Q: The target is a bacterial HIT domain-containing protein: MNDCIFCKIADKTIPSMTVYEDKNTLVFMDTAMDVDGHILVIPRVHAKNILDCDEETLSHLMSTVKKISRHLVNSCGYEGVNLLNASGESAGQSVGHFHIHIVPRKKGDNIDAWPHFNGAEHDTKEMFRKLVIK

The starting binder is a nanobody: EVQLVESGGGLVQPGGSLTLSCAASGFTEPANIRAWYRQAPGKKRELVAGIFLTGATQYMDSVKGRFTISRDNAKNSVYLQMNSLRAEDTAVYYCAAIYISPSSWSAYWGQGTLVTVSS

The two are predicted to dock like this:
């Protein structure tokens, strides 16, 4: 047990509005009130982000993300979902426990989940050369 | 000076009812979550019920349908209505105020009030 708020939610030390849970994963409502239906999916086992998450935990997590996404579209009347994740401080990760945001979407909901990017500084060939796995 | 004070505990027969109250003082803002926990002798403290600023609630399985948590933000108070009480509900009940920020959390605790369910 540690200071991680999501670990405390997973072991029920802190209350949550639980949407779904099983042995590996917990799904609960985000309380920020920023968009309708903002959901968080977390592994019960502590992992900081995708960079240090083991493969078995990652597999269970993403299986649950799929289950919830299908439920939202097939049973809750939504038309789509956005899946959001930040790994590392520069990406805006503020809680050090791996979590996937699910934002349910429908036409006309006025949610802007796809940011405007200011353009690339380097051409694609240059970036390809840097990023390719050899 | 942050302070949480529980009241309303006591001795009650099985099947009876009690209302626990918890008044908070010294806080500048309402807590994100108010909650009741309980601890029976020799056992770990466990969450009984929680209530969010929105009014949404969470209950442990064994008390669902019997206990109701409510909050009055104007009075900085939280209540636990306990109906159909059972011997296994005997414990010291603690109220809590839980503050959550994006990367951290803190909890403030009361001193506890004893509930004894006995014939």
């Amino acid at each position: 047990m540690n200071d991680c708020i999501f670990c405390k939610i997973a072991d029920k030390t802190i209350p949550s509005m639980t949407v779904y849970e099983d042995k590996n994963t917990l799904v609960f409502m985000d309380t920020a009130m920023d968009v309708d239906g903002h959901i968080l999916v977390i592994p019960r086992v502590h992992a900081k982000n995708i960079l240090d998450c083991d493969e078995e935990t990652l597999s269970h997590l993403m299986s649950t993300v799929k289950k919830i996404s299908r439920h939202l579209v097939n049973s809750c009347g939504y038309e789509g979902v956005n899946l959001l994740n930040a790994s590392g401080e520069s990406a805006g990760q503020s809680v050090g426990h791996f979590h996937i945001h699910i934002v349910p979407r429908k036409k006309g909901d006025n949610i802007d989940a796809w940011p405007h990017f200011n353009g690339a500084e380097h051409d694609t060939k240059e970036m390809f050369r840097k990023l390719v796995i050899k | 000076e942050v302070q949480l004070v529980e009241s309303g505990g006591g001795l009650v027969q099985p099947g009876g009812s009690l209302t626990l109250s918890c008044a908070a003082s010294g806080f500048t803002e309402p807590a994100n979550i108010r909650a009741w926990y309980r601890q029976a002798p020799g056992k770990k403290r466990e969450l009984v019920a929680g209530i969010f600023l929105t009014g949404a609630t969470q209950y442990m399985d064994s008390v669902k349908g019997r206990f109701t948590i409510s909050r009055d933000n104007a009075k900085n108070s939280v209540y636990l209505q306990m109906n159909s009480l059972r011997a296994e509900d005997t414990a010291v009940y603690y109220c809590a105020a839980i503050y959550i920020s994006p990367s951290s959390w803190s909890a403030y605790w009361g001193q506890g009030t004893l509930v004894t369910v006995s014939s």

Where do they meet?

A: The site is mostly loops, including target residues Lys12 to Met17, Asp3, Thr31, Ser94 and Val95, with Ile5 and Lys8 on a helix. Numbering is sequential along each chain, with no antibody scheme. The structures are computer models, and every effect on binding is predicted from them rather than measured.

At the start, the binder's Ile33, Leu47, Phe52 and Gln58 gather around target Pro15, and its Ala56 meets target Met17. Its Tyr37 hydrogen-bonds to the backbone of target Thr13. In the binder's CDR3 loop, Ile100 and Trp105 rest on target Ile5, and Ser103 on target Ser94.

Q: Each trial mutates the template, meaning the best binder so far. Does tyrosine in place of Phe52 make the starting design bind more tightly?

A: No, predicted binding is far weaker. Phe52, in CDR2, lies against target Pro15, Ser16 and Met17, whereas the mutant cannot be placed reliably. Tyrosine adds only a hydroxyl, so this spot may lack room or a partner for that group.

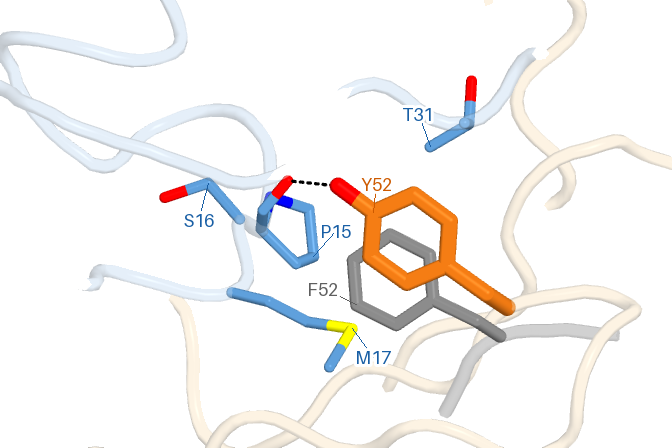
Tyrosine in place of Phe52 near target Pro15, Ser16, Met17 and Thr31, with the old side chain gray, the new one orange and target residues blue. The close-ups each come from a single predicted structure, whose polar contacts are dashed; only those that persist from model to model count as bonds in the text.

Q: What's the likely effect of valine in place of Gln58?

A: A predicted gain in binding, and this becomes the template. In CDR2, glutamine touches target Pro15 and hydrogen-bonds to the backbone of target Ser16. Valine exchanges both for contact with target Met17. Nonpolar packing against methionine seems worth more here than a hydrogen bond from a flexible side chain.

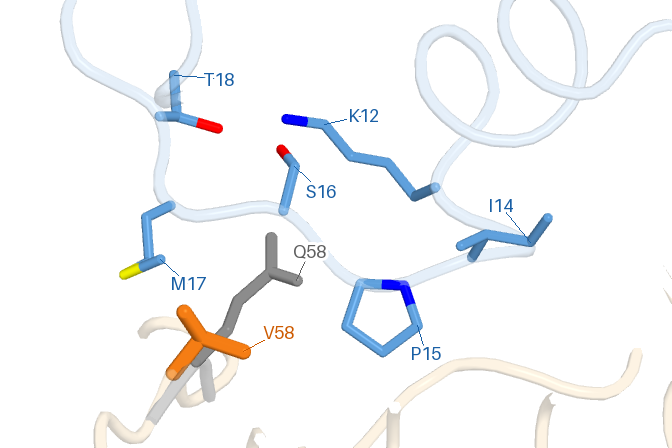
Valine in place of Gln58, near target Pro15, Ser16 and Met17.

Q: On that template, does tyrosine in place of Phe52 weaken binding?

A: Yes, the predicted loss is again large. Phenylalanine now touches target Thr31 as well as Pro15, Ser16 and Met17, while tyrosine yields no dependable bound arrangement. The binder's new Val58 does not rescue it.

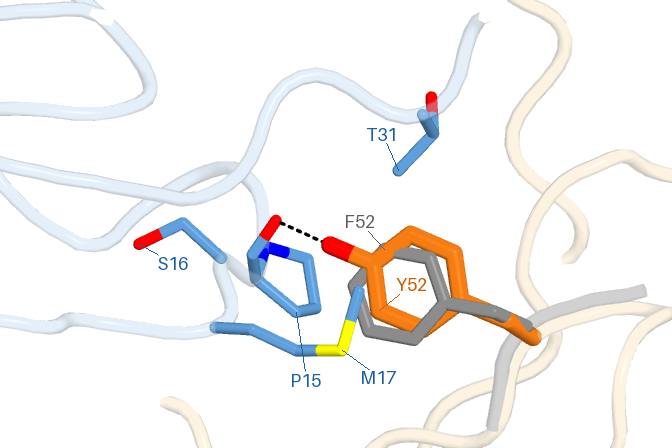
Tyrosine in place of Phe52, beside target Pro15, Ser16, Met17 and Thr31.

Q: Tell me whether histidine in place of Val58, with leucine in place of Pro102, leaves binding better or worse.

A: Far worse, by prediction. In the template, Val58 sits against target Met17, and Pro102 in CDR3 grazes target Ser94 and Val95. The mutant has no trustworthy placement to compare. A larger, more polar histidine might suit the methionine poorly, but neither mutation can be blamed alone.

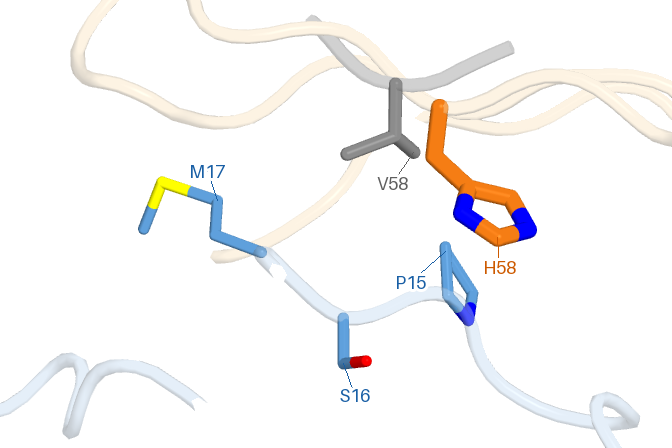
Histidine in place of Val58, near target Pro15, Ser16 and Met17.

Q: Does isoleucine in place of Phe52 give tighter binding than the template?

A: No, computed binding is much weaker. The ring's contacts with target Pro15, Ser16, Met17 and Thr31 give way to an uncertain placement. Being hydrophobic is apparently insufficient, perhaps because a branched chain cannot cover the same surface as a flat ring.

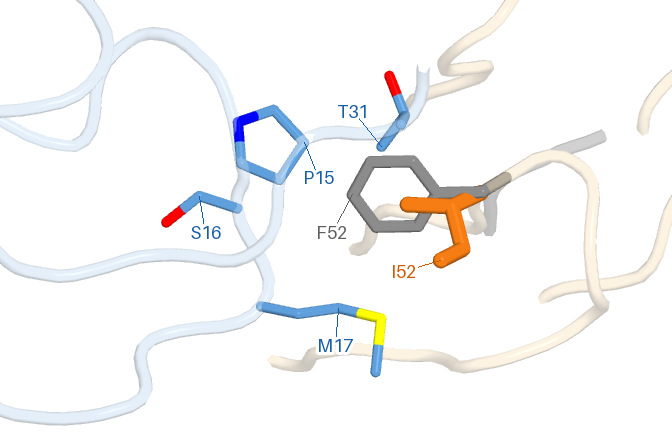
Isoleucine in place of Phe52, beside target Pro15, Ser16, Met17 and Thr31.

Q: What should I expect from proline in place of Ala31 together with alanine in place of Thr57?

A: A predicted gain, so both enter the template. Neither binder position touches the target steadily, before or after. Elsewhere, binder Pro102 settles against target Ser94, while binder Trp105 gains contact with target Thr13 and loses its hydrogen bond to the backbone of target Asp3. Proline might stiffen CDR1, or alanine might adjust CDR2, but the trial does not separate their effects.

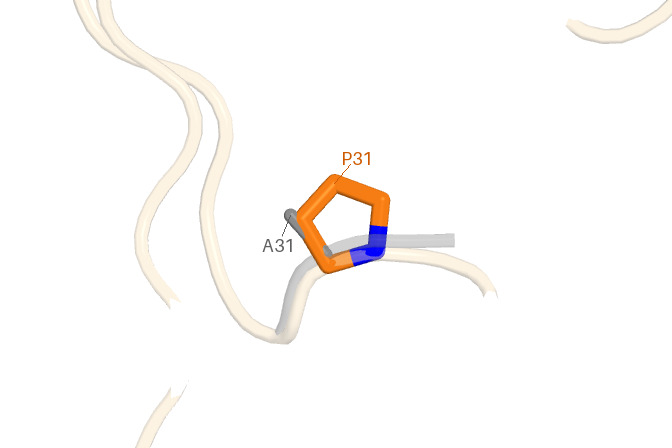
Proline in place of Ala31, with no target residue close enough to draw.

Q: Do arginine in place of Pro102 and tyrosine in place of Trp105 together weaken binding?

A: Yes, in the prediction they do. Arginine forms a salt bridge with target Asp30, replacing proline's contact with target Ser94. Tyrosine keeps tryptophan's contacts with target Ile5, Lys8 and Ile14, but misses Thr13. The smaller ring may cost more than the salt bridge returns, though this pair alone cannot establish that.

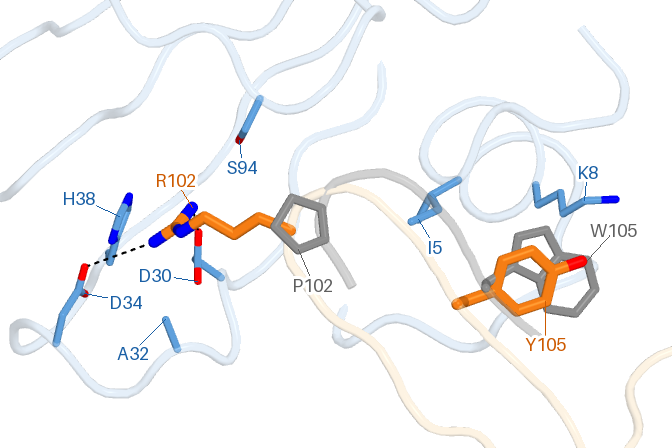
Arginine in place of Pro102 and tyrosine in place of Trp105, with target Ile5, Lys8, Asp30 and Ser94.

Q: Is binding better or worse with only arginine in place of Pro102?

A: Neither; predicted binding is about equal, and the template keeps proline. Contact with target Ser94 gives way to a light touch on target Val95, without the salt bridge. Binder Trp105 also loses target Thr13, at no evident cost. This points toward the tryptophan replacement as the source of the previous loss.

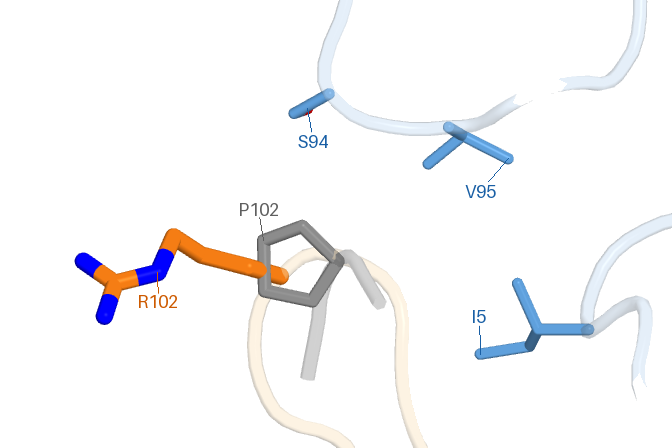
Arginine in place of Pro102, near target Ile5, Ser94 and Val95.

Q: Does valine in place of Trp105 tighten binding?

A: No, modelled binding is weaker. Valine still reaches target Ile5, Lys8 and Ile14, but not Thr13. Since losing that last contact seems harmless in the previous trial, the likelier cause is size: tryptophan's broad double ring can bury more of this patch than valine or tyrosine can.

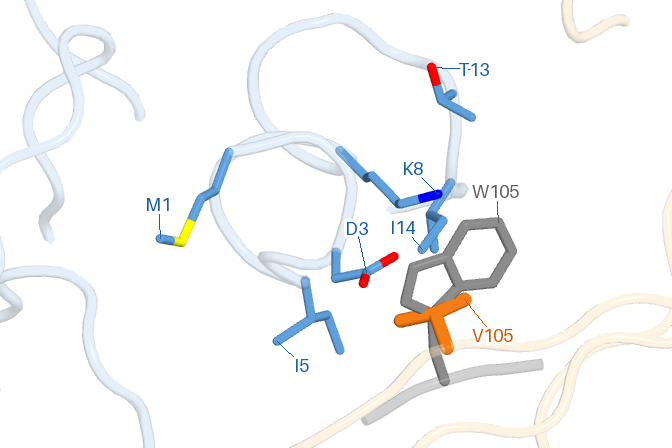
Valine in place of Trp105, near target Ile5, Lys8, Thr13 and Ile14.

Q: What's the likely effect of leucine in place of Ala35 plus tyrosine in place of Phe52?

A: A large predicted loss. In the template, Ala35 just brushes target Pro15, while Phe52 covers target Pro15, Ser16, Met17 and Thr31. The mutant has no convincing bound position. Tyrosine is already very damaging alone, so leucine offers no rescue, and its own effect is unknown.

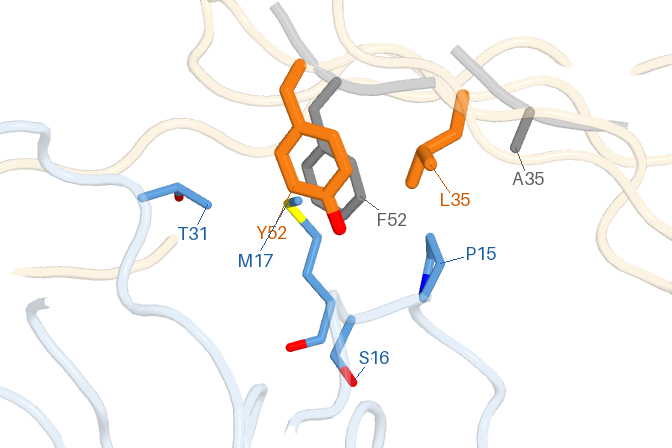
Leucine in place of Ala35 and tyrosine in place of Phe52, with target Pro15, Ser16, Met17 and Thr31.

Q: Does proline in place of Gly50 weaken binding?

A: Yes, it is predicted to. Glycine, in CDR2, hardly meets target Pro15, whereas proline presses against it. Binder Ile100 also gains target Ile14, but binder Phe52 loses target Thr31. Proline restricts the backbone and removes an amide hydrogen, so it may distort the support for Phe52 enough to outweigh the added contacts.

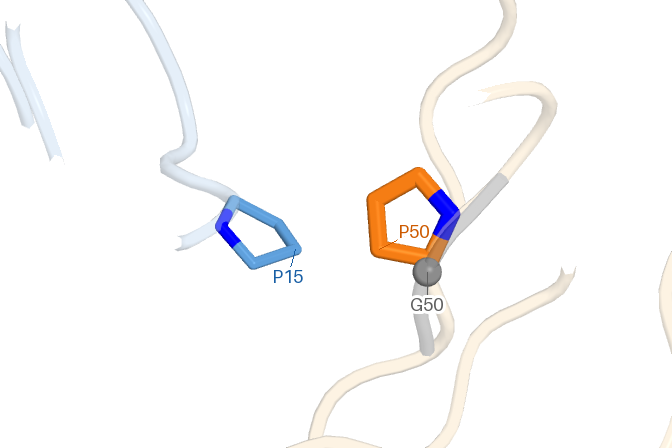
Proline in place of Gly50, beside target Pro15.

Q: Tell me whether threonine in place of Ser101 makes binding better or worse.

A: Neither; computed binding is about the same, so serine stays. Both residues only skim target Ile5 from CDR3, and threonine's extra methyl group apparently finds little to bury.

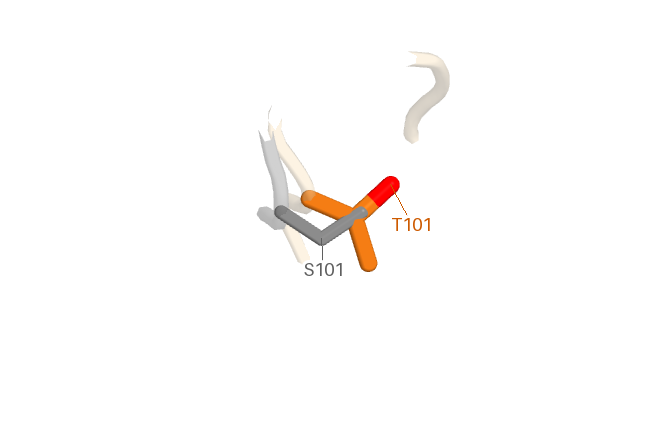
Threonine in place of Ser101, with no target residue near enough to show.

Q: Does the binder hold more tightly with aspartate in place of Phe52?

A: No, predicted binding is far weaker. The contacts with target Pro15, Ser16, Met17 and Thr31 disappear, and aspartate makes no lasting ones. Binder Tyr37 gains packing against target Thr13, while binder Pro102 loses target Ser94. A short, charged side chain is probably a poor match for this largely nonpolar surface.

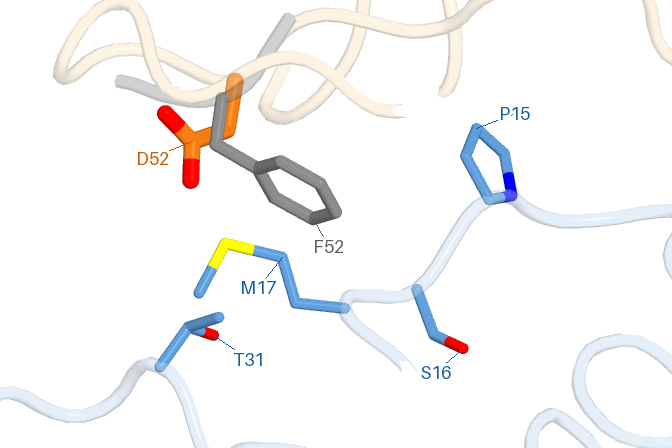
Aspartate in place of Phe52, with target Pro15, Ser16, Met17 and Thr31.

Q: What's the likely effect of tyrosine in place of Ser104?

A: No real change is predicted, and the template stands. Serine makes only glancing contact with target Ile5, and so does the much larger tyrosine. This CDR3 position probably lies at the rim, where extra bulk neither helps nor obstructs.

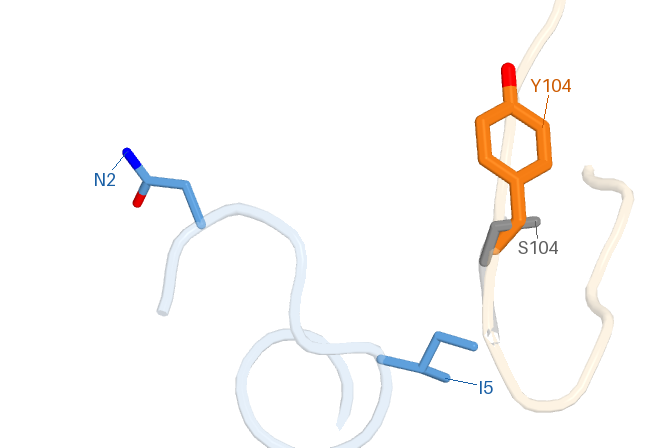
Tyrosine in place of Ser104, near target Asn2 and Ile5.

Q: Does valine in place of Ala56 weaken binding?

A: No, it strengthens predicted binding and joins the template. Alanine at this CDR2 position now only brushes target Met17, whereas valine packs against it. Binder Met60 also gains contact with target Lys12, while binder Pro102 and Trp105 lose target Ser94 and Thr13, respectively. The added methyl groups plausibly fill space beside the methionine, complementing the binder's Val58.

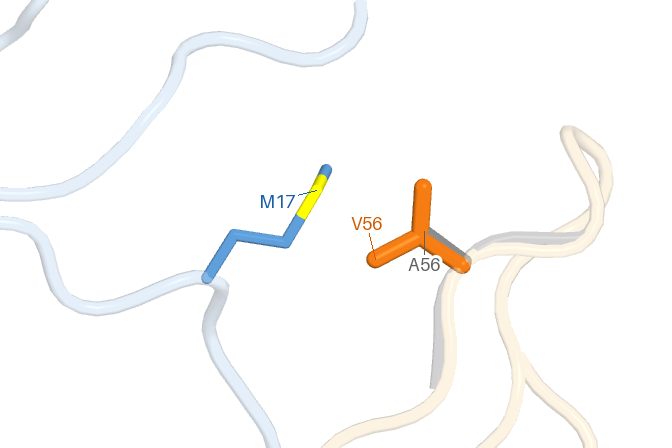
Valine in place of Ala56, beside target Met17.

Q: Is binding better or worse with methionine in place of Ala107?

A: Neither; modelled binding is about equal, so alanine stays. Alanine has no steady target contact, and methionine only just reaches target Thr13 and Ile14. Binder Trp105 regains its hydrogen bond to the backbone of target Asp3, while binder Met60 loses target Lys12. These shifts may be minor or may cancel.

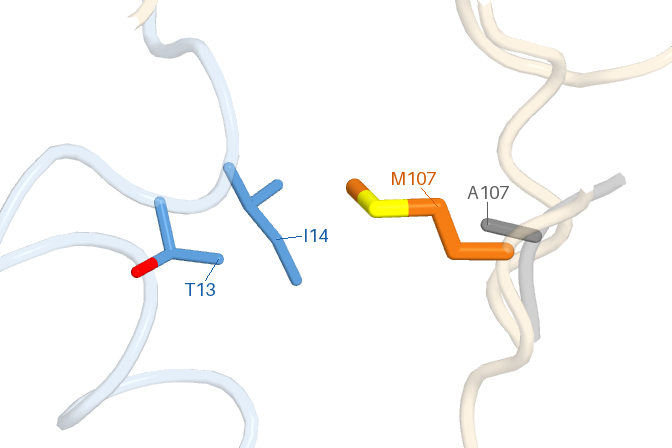
Methionine in place of Ala107, near target Thr13 and Ile14.

Q: Which design comes out best overall?

A: This one: EVQLVESGGGLVQPGGSLTLSCAASGFTEPPNIRAWYRQAPGKKRELVAGIFLTGVAVYMDSVKGRFTISRDNAKNSVYLQMNSLRAEDTAVYYCAAIYISPSSWSAYWGQGTLVTVSS

It carries proline in place of Ala31, valine in place of Ala56, alanine in place of Thr57 and valine in place of Gln58. Its predicted binding is far better than the starting design's, with moderate confidence in the modelled interface.

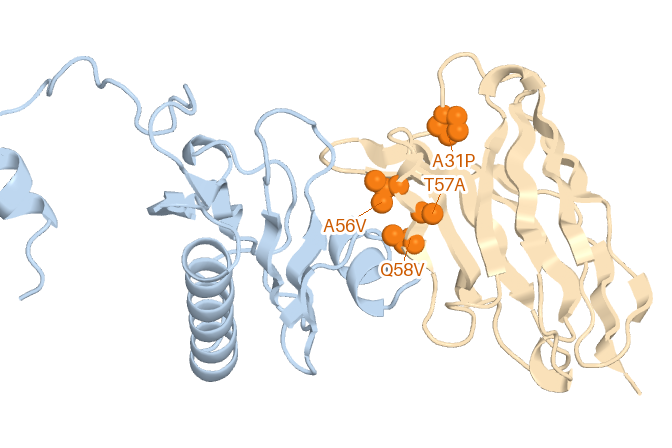
The whole final complex, with the target pale blue, the binder pale orange and side chains that differ from the start as orange spheres.

Q: What does this target want from a binder?

A: The predictions favor closely fitted nonpolar side chains around target Pro15 and Met17. On the binder, that means phenylalanine at 52 and valines at 56 and 58, both against the methionine. They also favor a broad tryptophan at binder position 105, over target Ile5, Lys8 and Ile14. The binder's Pro31 and Ala57 are favored as a pair, apparently acting indirectly. Its Ile33, Tyr37, Leu47, Met60 and Ile100 supply further contacts, though no trial tests them.

The predictions argue against tyrosine, isoleucine or aspartate at binder position 52, a smaller side chain at 105, proline at 50, and histidine at 58 combined with leucine at 102. They show no benefit from the larger side chains tried at 101, 104 and 107, or from arginine alone at 102, all of which only skim the target.